# Reshaping a minibinder against a DUF6876 family protein

Our target is a DUF6876 family protein from Pseudoroseomonas vastitatis: MTRIDRLILHPPDVSSPKGRKEEAALMDAATLSTNLAHFTGSESIYRHWMSKSAFMTEGCMYLAENGNCLWLFDIIVSHQSNPRVRREPFQAWKLVVNEDRSAVVSVTDGNRKKPILEQLVPFTDFMLKEITIWMEGSPGQMVMMLKTER

Our starting binder has 92 residues: MKESIKEELLEMIDIKKEDLEEVAKEEEDEENKKDIIEIIKLIEELREKVEKMPEDNNEEVKKLLKRFQESYAGMGHYFQGFLASLIQFLKN

A model of the two together, with the target as the first chain:
Amino acid sequence: MTRIDRLILHPPDVSSPKGRKEEAALMDAATLSTNLAHFTGSESIYRHWMSKSAFMTEGCMYLAENGNCLWLFDIIVSHQSNPRVRREPFQAWKLVVNEDRSAVVSVTDGNRKKPILEQLVPFTDFMLKEITIWMEGSPGQMVMMLKTER
Amino acid sequence: MKESIKEELLEMIDIKKEDLEEVAKEEEDEENKKDIIEIIKLIEELREKVEKMPEDNNEEVKKLLKRFQESYAGMGHYFQGFLASLIQFLKN
Repeated sequence: MTRIDRLILHPPDVSSPKGRKEEAALMDAATLSTNLAHFTGSESIYRHWMSKSAFMTEGCMYLAENGNCLWLFDIIVSHQSNPRVRREPFQAWKLVVNEDRSAVVSVTDGNRKKPILEQLVPFTDFMLKEITIWMEGSPGQMVMMLKTER
Repeated sequence: MKESIKEELLEMIDIKKEDLEEVAKEEEDEENKKDIIEIIKLIEELREKVEKMPEDNNEEVKKLLKRFQESYAGMGHYFQGFLASLIQFLKN
């Protein structure tokens, strides 16, 4: 069970009356895409709730909340104990949503096209066809960011 | 010094457990803390089962990890992601 003070890390409960009101406030895909393009840098970074060393930019916080995709950042952070992932100072994470509403989350080193790993997500209602999250930094302080936020 | 695949897997589990214990200690939200502690308990259970397995049986370890994925599908994407990372590490 997740807490509201870490809202960007946990999706809202869509089965409750309050969850329906929050869903009604969610953006459509075109509006989300337009708004994401405005994040060109970040004045603050926010710690991911499951890690002392992984952080999110303002753009990632916005995406997680308005795209209902807090789980994507949970997935990214969950793989950071894998040495094949952890050793990469730059990681390009990509979510691709299929027509049947399944999805694949994959990571590359940004230079090679072959993924270091992939994780199947059986179902998502994420409204974009795909999204890329860059993760960059040093051991102990890795920052997840939108491509526009370098 | 080269470690066995099983020893490397146990190290990944130990690192994850230690990281989560540190996060849980500092977590101020009681419900979030409870969720983290529950994941830690599952990681401890996984570690115990992995430690008891034969050194040279990666396929049996993969089966164990997949059973954990199925048994604990409701634990959320973080735990599923961690199990997936262990399975991918054993990919050969």

The site centres on a target helix running through Trp71, Asp74, Ser78 and His79. Beside it lie a loop carrying Trp49, Met50 and Lys52, and a strand carrying Leu117 and Gln119. The binder brings its first, second and fourth helices to this surface.

Every structure and every effect on binding that we discuss comes from a prediction, not a laboratory test. At each step, we substitute residues in the binder and compare the result with the template, the best design so far.

## Histidine in place of Glu22, alanine in place of Ser85

Glu22, on the first helix, grazes the target's Lys52. Ser85, on the fourth, rests against target His79 and makes a backbone hydrogen bond with Asn82.

Following these substitutions, the binder is predicted to bind far more weakly. Ala85 keeps the serine's contacts and His22 packs against Lys52, but the binder's Glu26 loses its salt bridge to that lysine. Losing the bridge or the serine hydroxyl may matter; we cannot separate them.

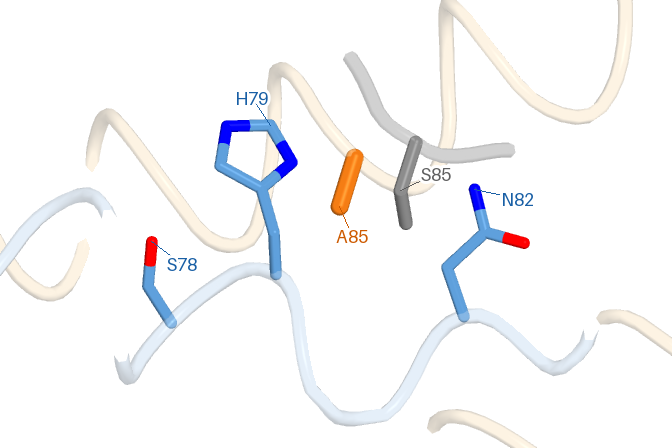
Alanine in place of Ser85 near target Ser78, His79 and Asn82, with the old side chain gray, the new one orange and target residues blue. Throughout, dashed lines are the polar contacts of just the one model drawn; the text goes by what most predictions agree on, which may be fewer bonds.

## Methionine in place of Glu26, arginine in place of Tyr78

Glu26 supplies that salt bridge to target Lys52. Tyr78, on the fourth helix, lies against the target's Met50, Asp74, Val77 and Ser78.

Given this pair, the binder is expected to bind much worse. No reliable pose emerges. We have removed a charge pair and put a charge where a ring sat, and either could be responsible.

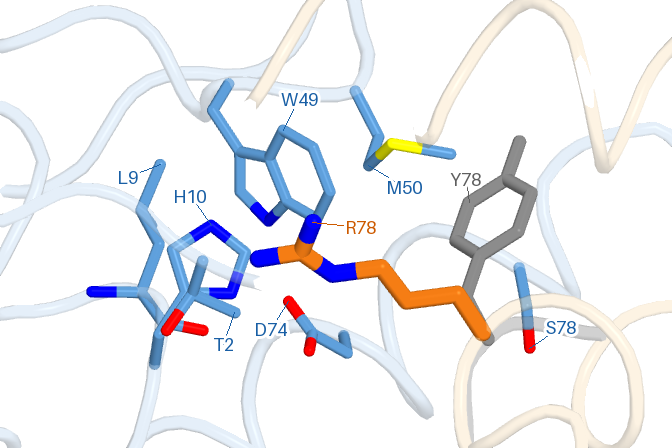
Arginine in place of Tyr78, laid onto the earlier pose near target Met50, Asp74 and Ser78.

## Phenylalanine in place of Lys16

Lys16, on the first helix, only brushes the target's Val77, Ser78 and Ser81.

Were the binder to take on phenylalanine here, we would expect a loss of binding. The ring hardly reaches the two serines, the pose shifts, and the binder's Ile36 leaves target Met50. In this setting, the ring seems to disturb more than it contributes.

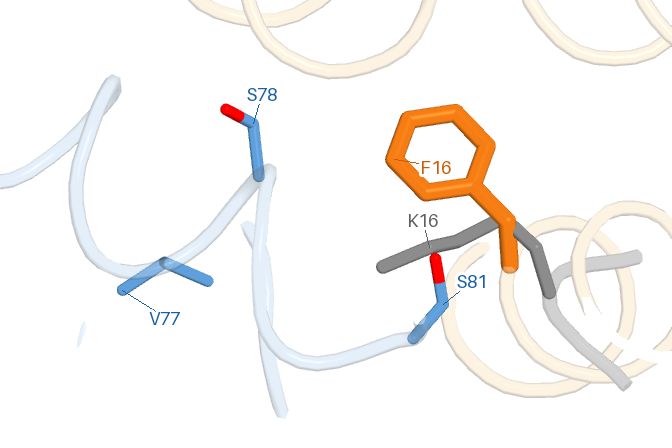
Phenylalanine in place of Lys16, near target Val77, Ser78 and Ser81.

## Phenylalanine in place of Met12, lysine in place of Ser85

Met12, on the first helix, leans on target Pro83, while Ser85 sits by target His79 and Asn82.

With both substitutions, predicted binding is far weaker, and the binder has no dependable placement. Both new side chains are bulkier, so crowding at either position is plausible.

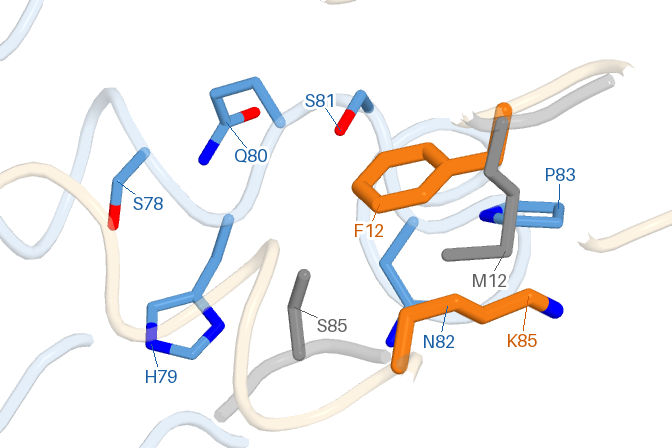
Lysine in place of Ser85 and phenylalanine in place of Met12, laid onto the earlier pose near target His79, Asn82 and Pro83.

## Phenylalanine in place of Gln80

Gln80, on the fourth helix, makes glancing contact with the target's Gln119.

If the binder is given phenylalanine, it is predicted to bind worse. Yet the ring finds target Ile8, and the binder's Leu20 settles against target Met50. These added contacts do not explain the decline.

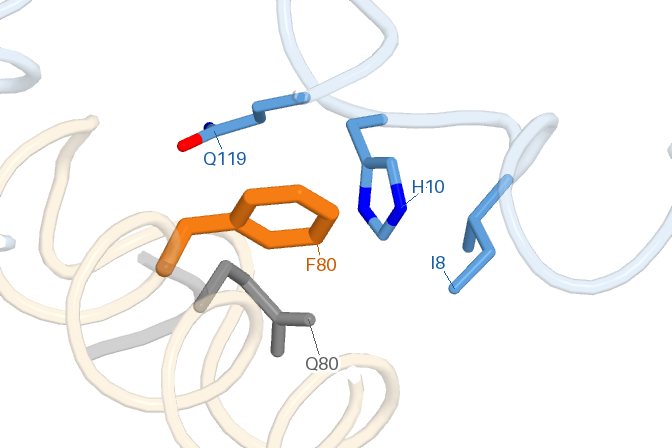
Phenylalanine in place of Gln80, near target Ile8, His10 and Gln119.

## Methionine in place of Ile15

Ile15, on the first helix, has no steady partner on the target.

Were it to become methionine, we would expect essentially no change in binding. The longer chain reaches target Arg86 and the pose shifts, but this contact at the rim apparently adds little.

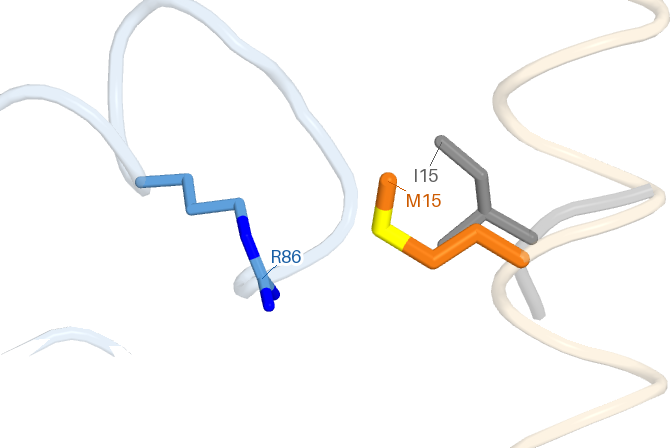
Methionine in place of Ile15, beside target Arg86.

## Methionine in place of Ile36

Ile36, on the second helix, packs against the target's Trp49 and Met50.

Following this substitution, the binder is modelled to bind about as strongly as before. Methionine keeps both partners, and in a shifted pose the binder's Leu20 and Asp35 meet target Met50 and Pro17, respectively. Either hydrophobic side chain seems to serve.

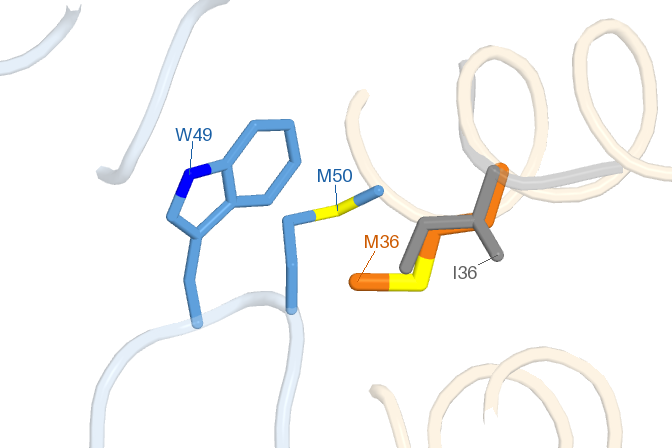
Methionine in place of Ile36 beside target Trp49 and Met50, with the old binder laid onto the new pose.

## Histidine in place of Phe82, asparagine in place of Ser85

Phe82, on the fourth helix, skims the target's Ser78 and Ser81. Ser85 lies one turn along, against target His79.

Given these two, the binder is predicted to bind much worse. Its position becomes uncertain. Asparagine may be too large, or histidine too polar to replace the phenyl ring.

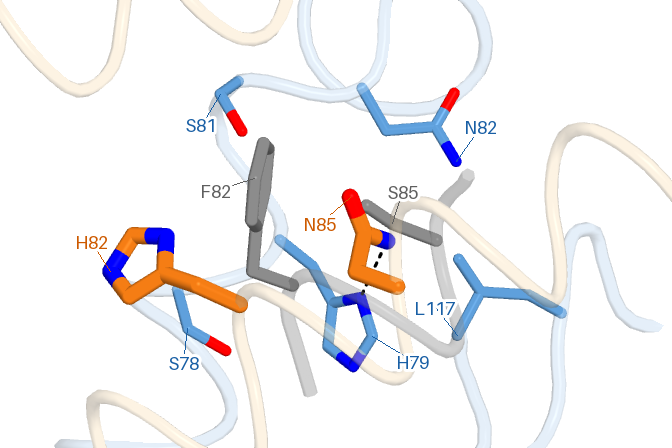
Asparagine in place of Ser85 and histidine in place of Phe82, near target Ser78, His79, Ser81 and Asn82.

## Isoleucine in place of both His77 and Tyr78

His77 rests on the target's Trp71 and Ile75, and its neighbour Tyr78 spans the target's central helix and Met50.

Were both to become isoleucine, the predicted result would be a large loss of binding. No convincing pose remains. Short, branched side chains probably cannot cover the surface these rings cover, although the pair leaves each one's share unclear.

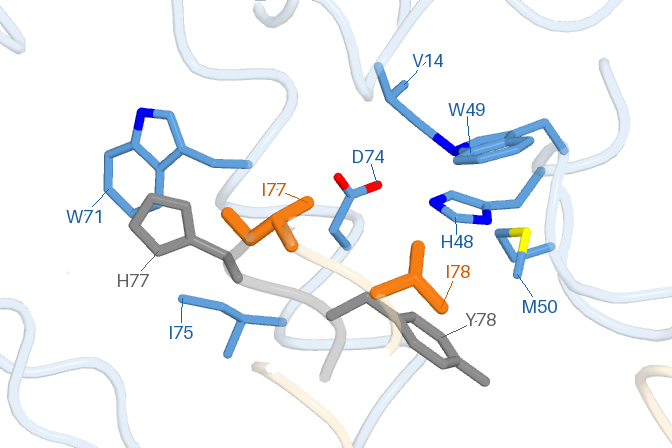
Isoleucine in place of His77 and Tyr78, near target Met50, Trp71, Asp74 and Ile75.

## Leucine in place of Ser85

Now Ser85, the contact with target His79 and Asn82, changes alone.

With leucine, the binder is predicted to bind far more weakly, with no settled pose. This one substitution is enough. Together with the lysine and asparagine variants, it suggests a tight space; the alanine variant hints that the hydroxyl may count too.

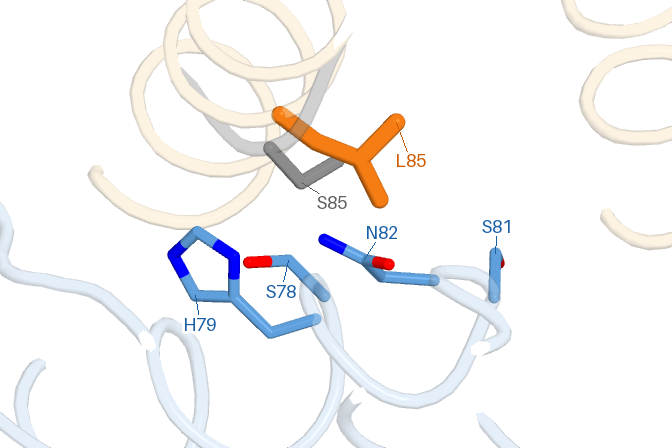
Leucine in place of Ser85, near target Ser78, His79, Ser81 and Asn82.

## Tryptophan in place of both Met12 and Leu20

On the first helix, Met12 touches target Pro83, and Leu20 just reaches target Met50.

If the binder receives both tryptophans, it is expected to bind much worse. We get no trustworthy pose. Two large, rigid rings may keep this helix from seating, but we cannot blame either individually.

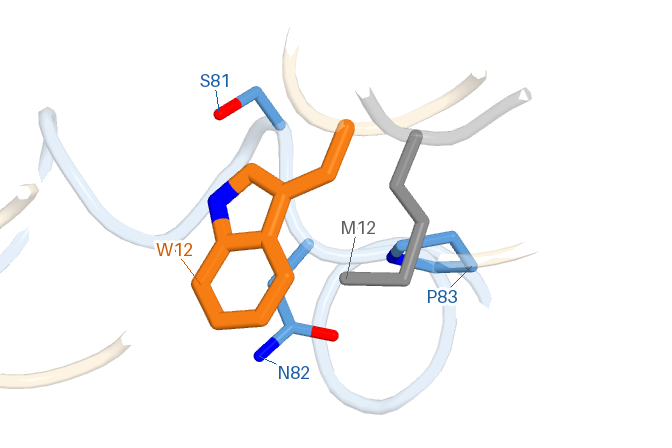
Tryptophan in place of Met12, near target Ser81, Asn82 and Pro83.

## Glutamine in place of Lys16, tryptophan in place of Phe82

Both original residues lightly touch the target's Ser78 and Ser81, and Lys16 also grazes its Val77.

Were the binder to adopt this pair, we would expect a loss of binding. Both newcomers hydrogen-bond to target Ser81, Trp82 adds a backbone hydrogen bond with target Ser78, and the pose shifts. Perhaps the new bonds do not repay the cost of displacing water.

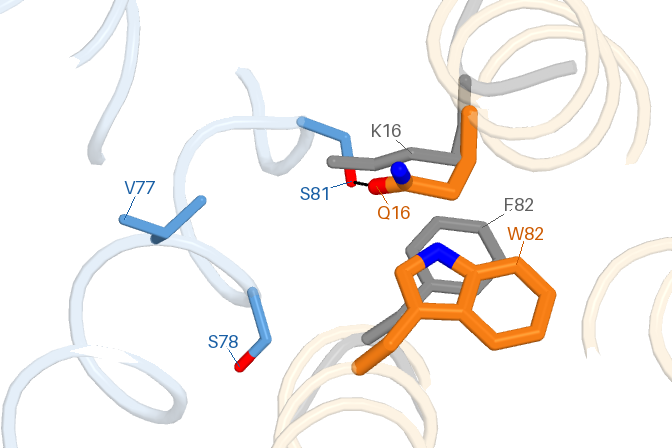
Glutamine in place of Lys16 and tryptophan in place of Phe82, near target Val77, Ser78 and Ser81.

## Glutamine in place of Asn32, leucine in place of Tyr78

Asn32, on the second helix, lies against target Trp49. Tyr78 covers target Met50, Asp74, Val77 and Ser78.

Following these substitutions, computed binding is far weaker, and the pose is unreliable. Losing the tyrosine ring is a reasonable suspect, though the longer glutamine could contribute.

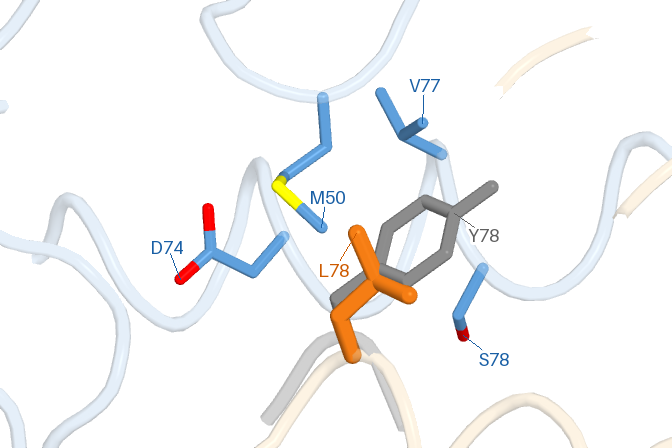
Leucine in place of Tyr78, near target Met50, Asp74, Val77 and Ser78.

## Glutamine in place of Ile15, methionine in place of Asp35

Ile15 has no lasting target contact, and Asp35, on the second helix, hardly meets target Trp49.

Given this pair, the binder is predicted to bind better, so it becomes our template. Met35 packs against Trp49, while Gln15 remains without a steady partner. Methionine plausibly suits an indole ring better than a carboxylate does, and glutamine may suit an exposed position, but neither is tested alone.

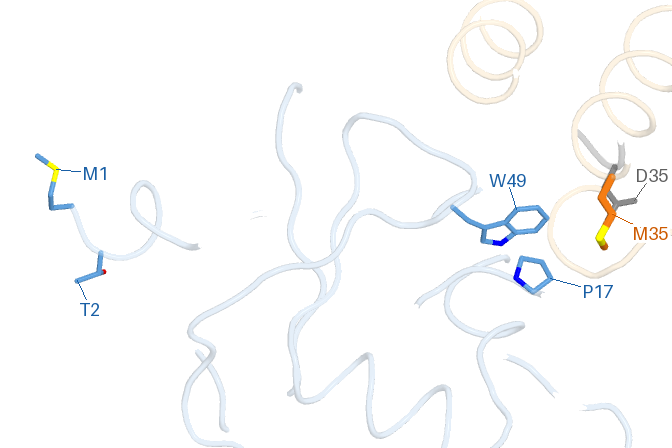
Methionine in place of Asp35, near target Pro17 and Trp49.

## Glutamate in place of Gln88

Gln88, late in the fourth helix, rests on the target's Leu117.

Were the binder to take on glutamate, we would expect an improvement in binding, and we carry it forward. The Leu117 contact is unchanged, so packing does not explain the gain. The negative charge may complement the target's nearby Arg84.

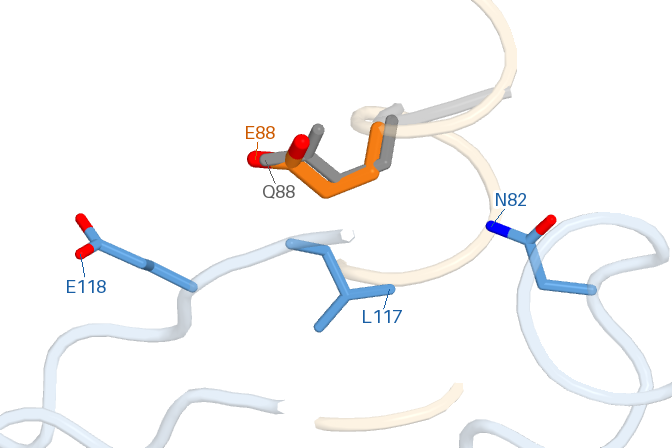
Glutamate in place of Gln88, near target Asn82, Leu117 and Glu118.

## Leucine in place of Ile39, glycine in place of Glu88

Ile39, on the second helix, brushes target Met50, and Glu88 lies on target Leu117.

With these substitutions, the binder is predicted to bind more weakly. Leu39 stays marginal. Gly88 gives up Leu117, though it and the binder's Phe89 gain backbone hydrogen bonds with target Arg84. Glycine removes the charge and tends to loosen helices, which may explain the loss, but leucine could share the blame.

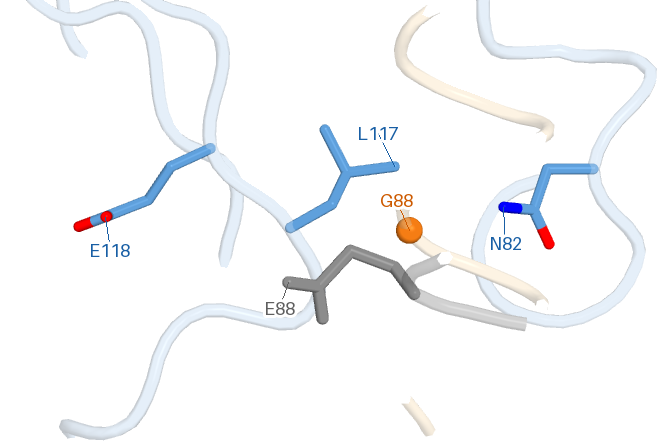
Glycine in place of Glu88, near target Asn82, Leu117 and Glu118.

## Isoleucine in place of Tyr78

Here Tyr78 changes alone, at its seat against target Met50, Asp74, Val77 and Ser78.

If given isoleucine, the binder is expected to bind much worse. No credible pose survives. With the arginine and leucine variants, this suggests that the site wants tyrosine's broad ring, and possibly its hydroxyl.

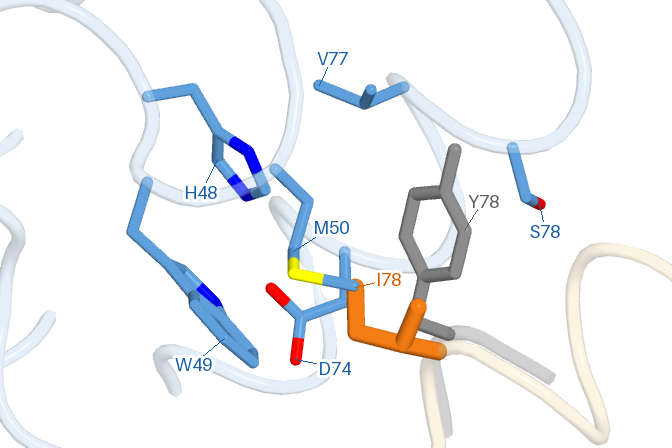
Isoleucine in place of Tyr78, near target Met50, Asp74, Val77 and Ser78.

## Phenylalanine in place of Lys16, proline in place of Val23

On the first helix, Lys16 skims target Val77, Ser78 and Ser81, while Val23 packs against target Met50 and Ser51.

Were the binder to take on both, the predicted result would be improved binding, giving us a new template. Pro23 keeps valine's partners, and Phe16 now packs against target Ser78, Ser81 and Asn82. The binder's Gln15 reaches target Ser81 and Arg86, and its Asp19 hydrogen-bonds to Ser81. Meanwhile, Ser85 and Glu88 lose their earlier contacts in this comparison.

Remember that Phe16 alone lowered predicted binding. Proline may bend the helix and seat the ring, but the template has also changed since then, so we cannot credit proline alone.

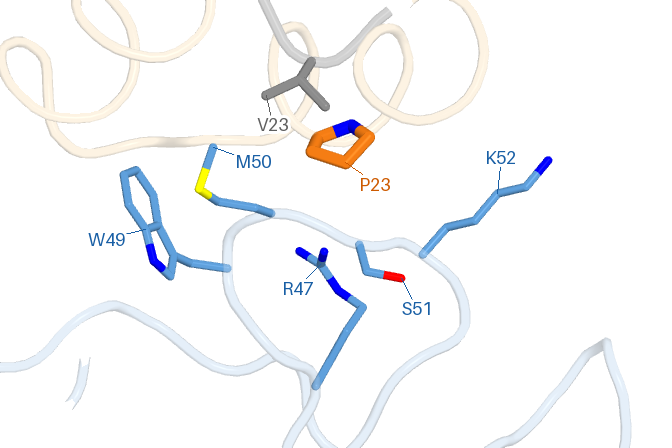
Proline in place of Val23, near target Met50, Ser51 and Lys52.

## What this target wants from a binder

Our best design carries Gln15, Phe16, Pro23, Met35 and Glu88: MKESIKEELLEMIDQFKEDLEEPAKEEEDEENKKMIIEIIKLIEELREKVEKMPEDNNEEVKKLLKRFQESYAGMGHYFQGFLASLIEFLKN

It is predicted to bind far better than the starting binder, with a confidently modelled interface. In this complex, Ser85 does hydrogen-bond to target His79 and Asn82, Glu88 forms a salt bridge with target Arg84, and Glu26 pairs with target Arg47.

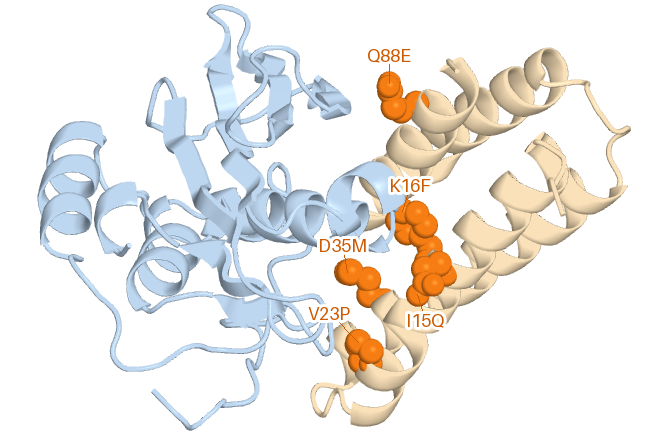
The final complex, with the target pale blue, the binder pale orange and side chains that differ from the start as orange spheres.

The predictions favor keeping Tyr78 and Ser85 on the fourth helix: a broad ring between the target's Met50 and central helix, and a small polar residue beside its His79. His77 covers target Trp71 and Ile75, though it is never varied alone, and position 88 prefers glutamate to glutamine.

On the second helix, they favor hydrophobic side chains at 35 and 36 against target Trp49, with methionine at 35 arriving alongside Gln15. On the first, they favor Phe16 in company with Pro23.

They argue against non-aromatic replacements at 78, extra bulk at 85 and phenylalanine at 80, and counsel caution with large rings at 12 and 20 or glycine at 88. A new contact, by itself, does not promise better predicted binding.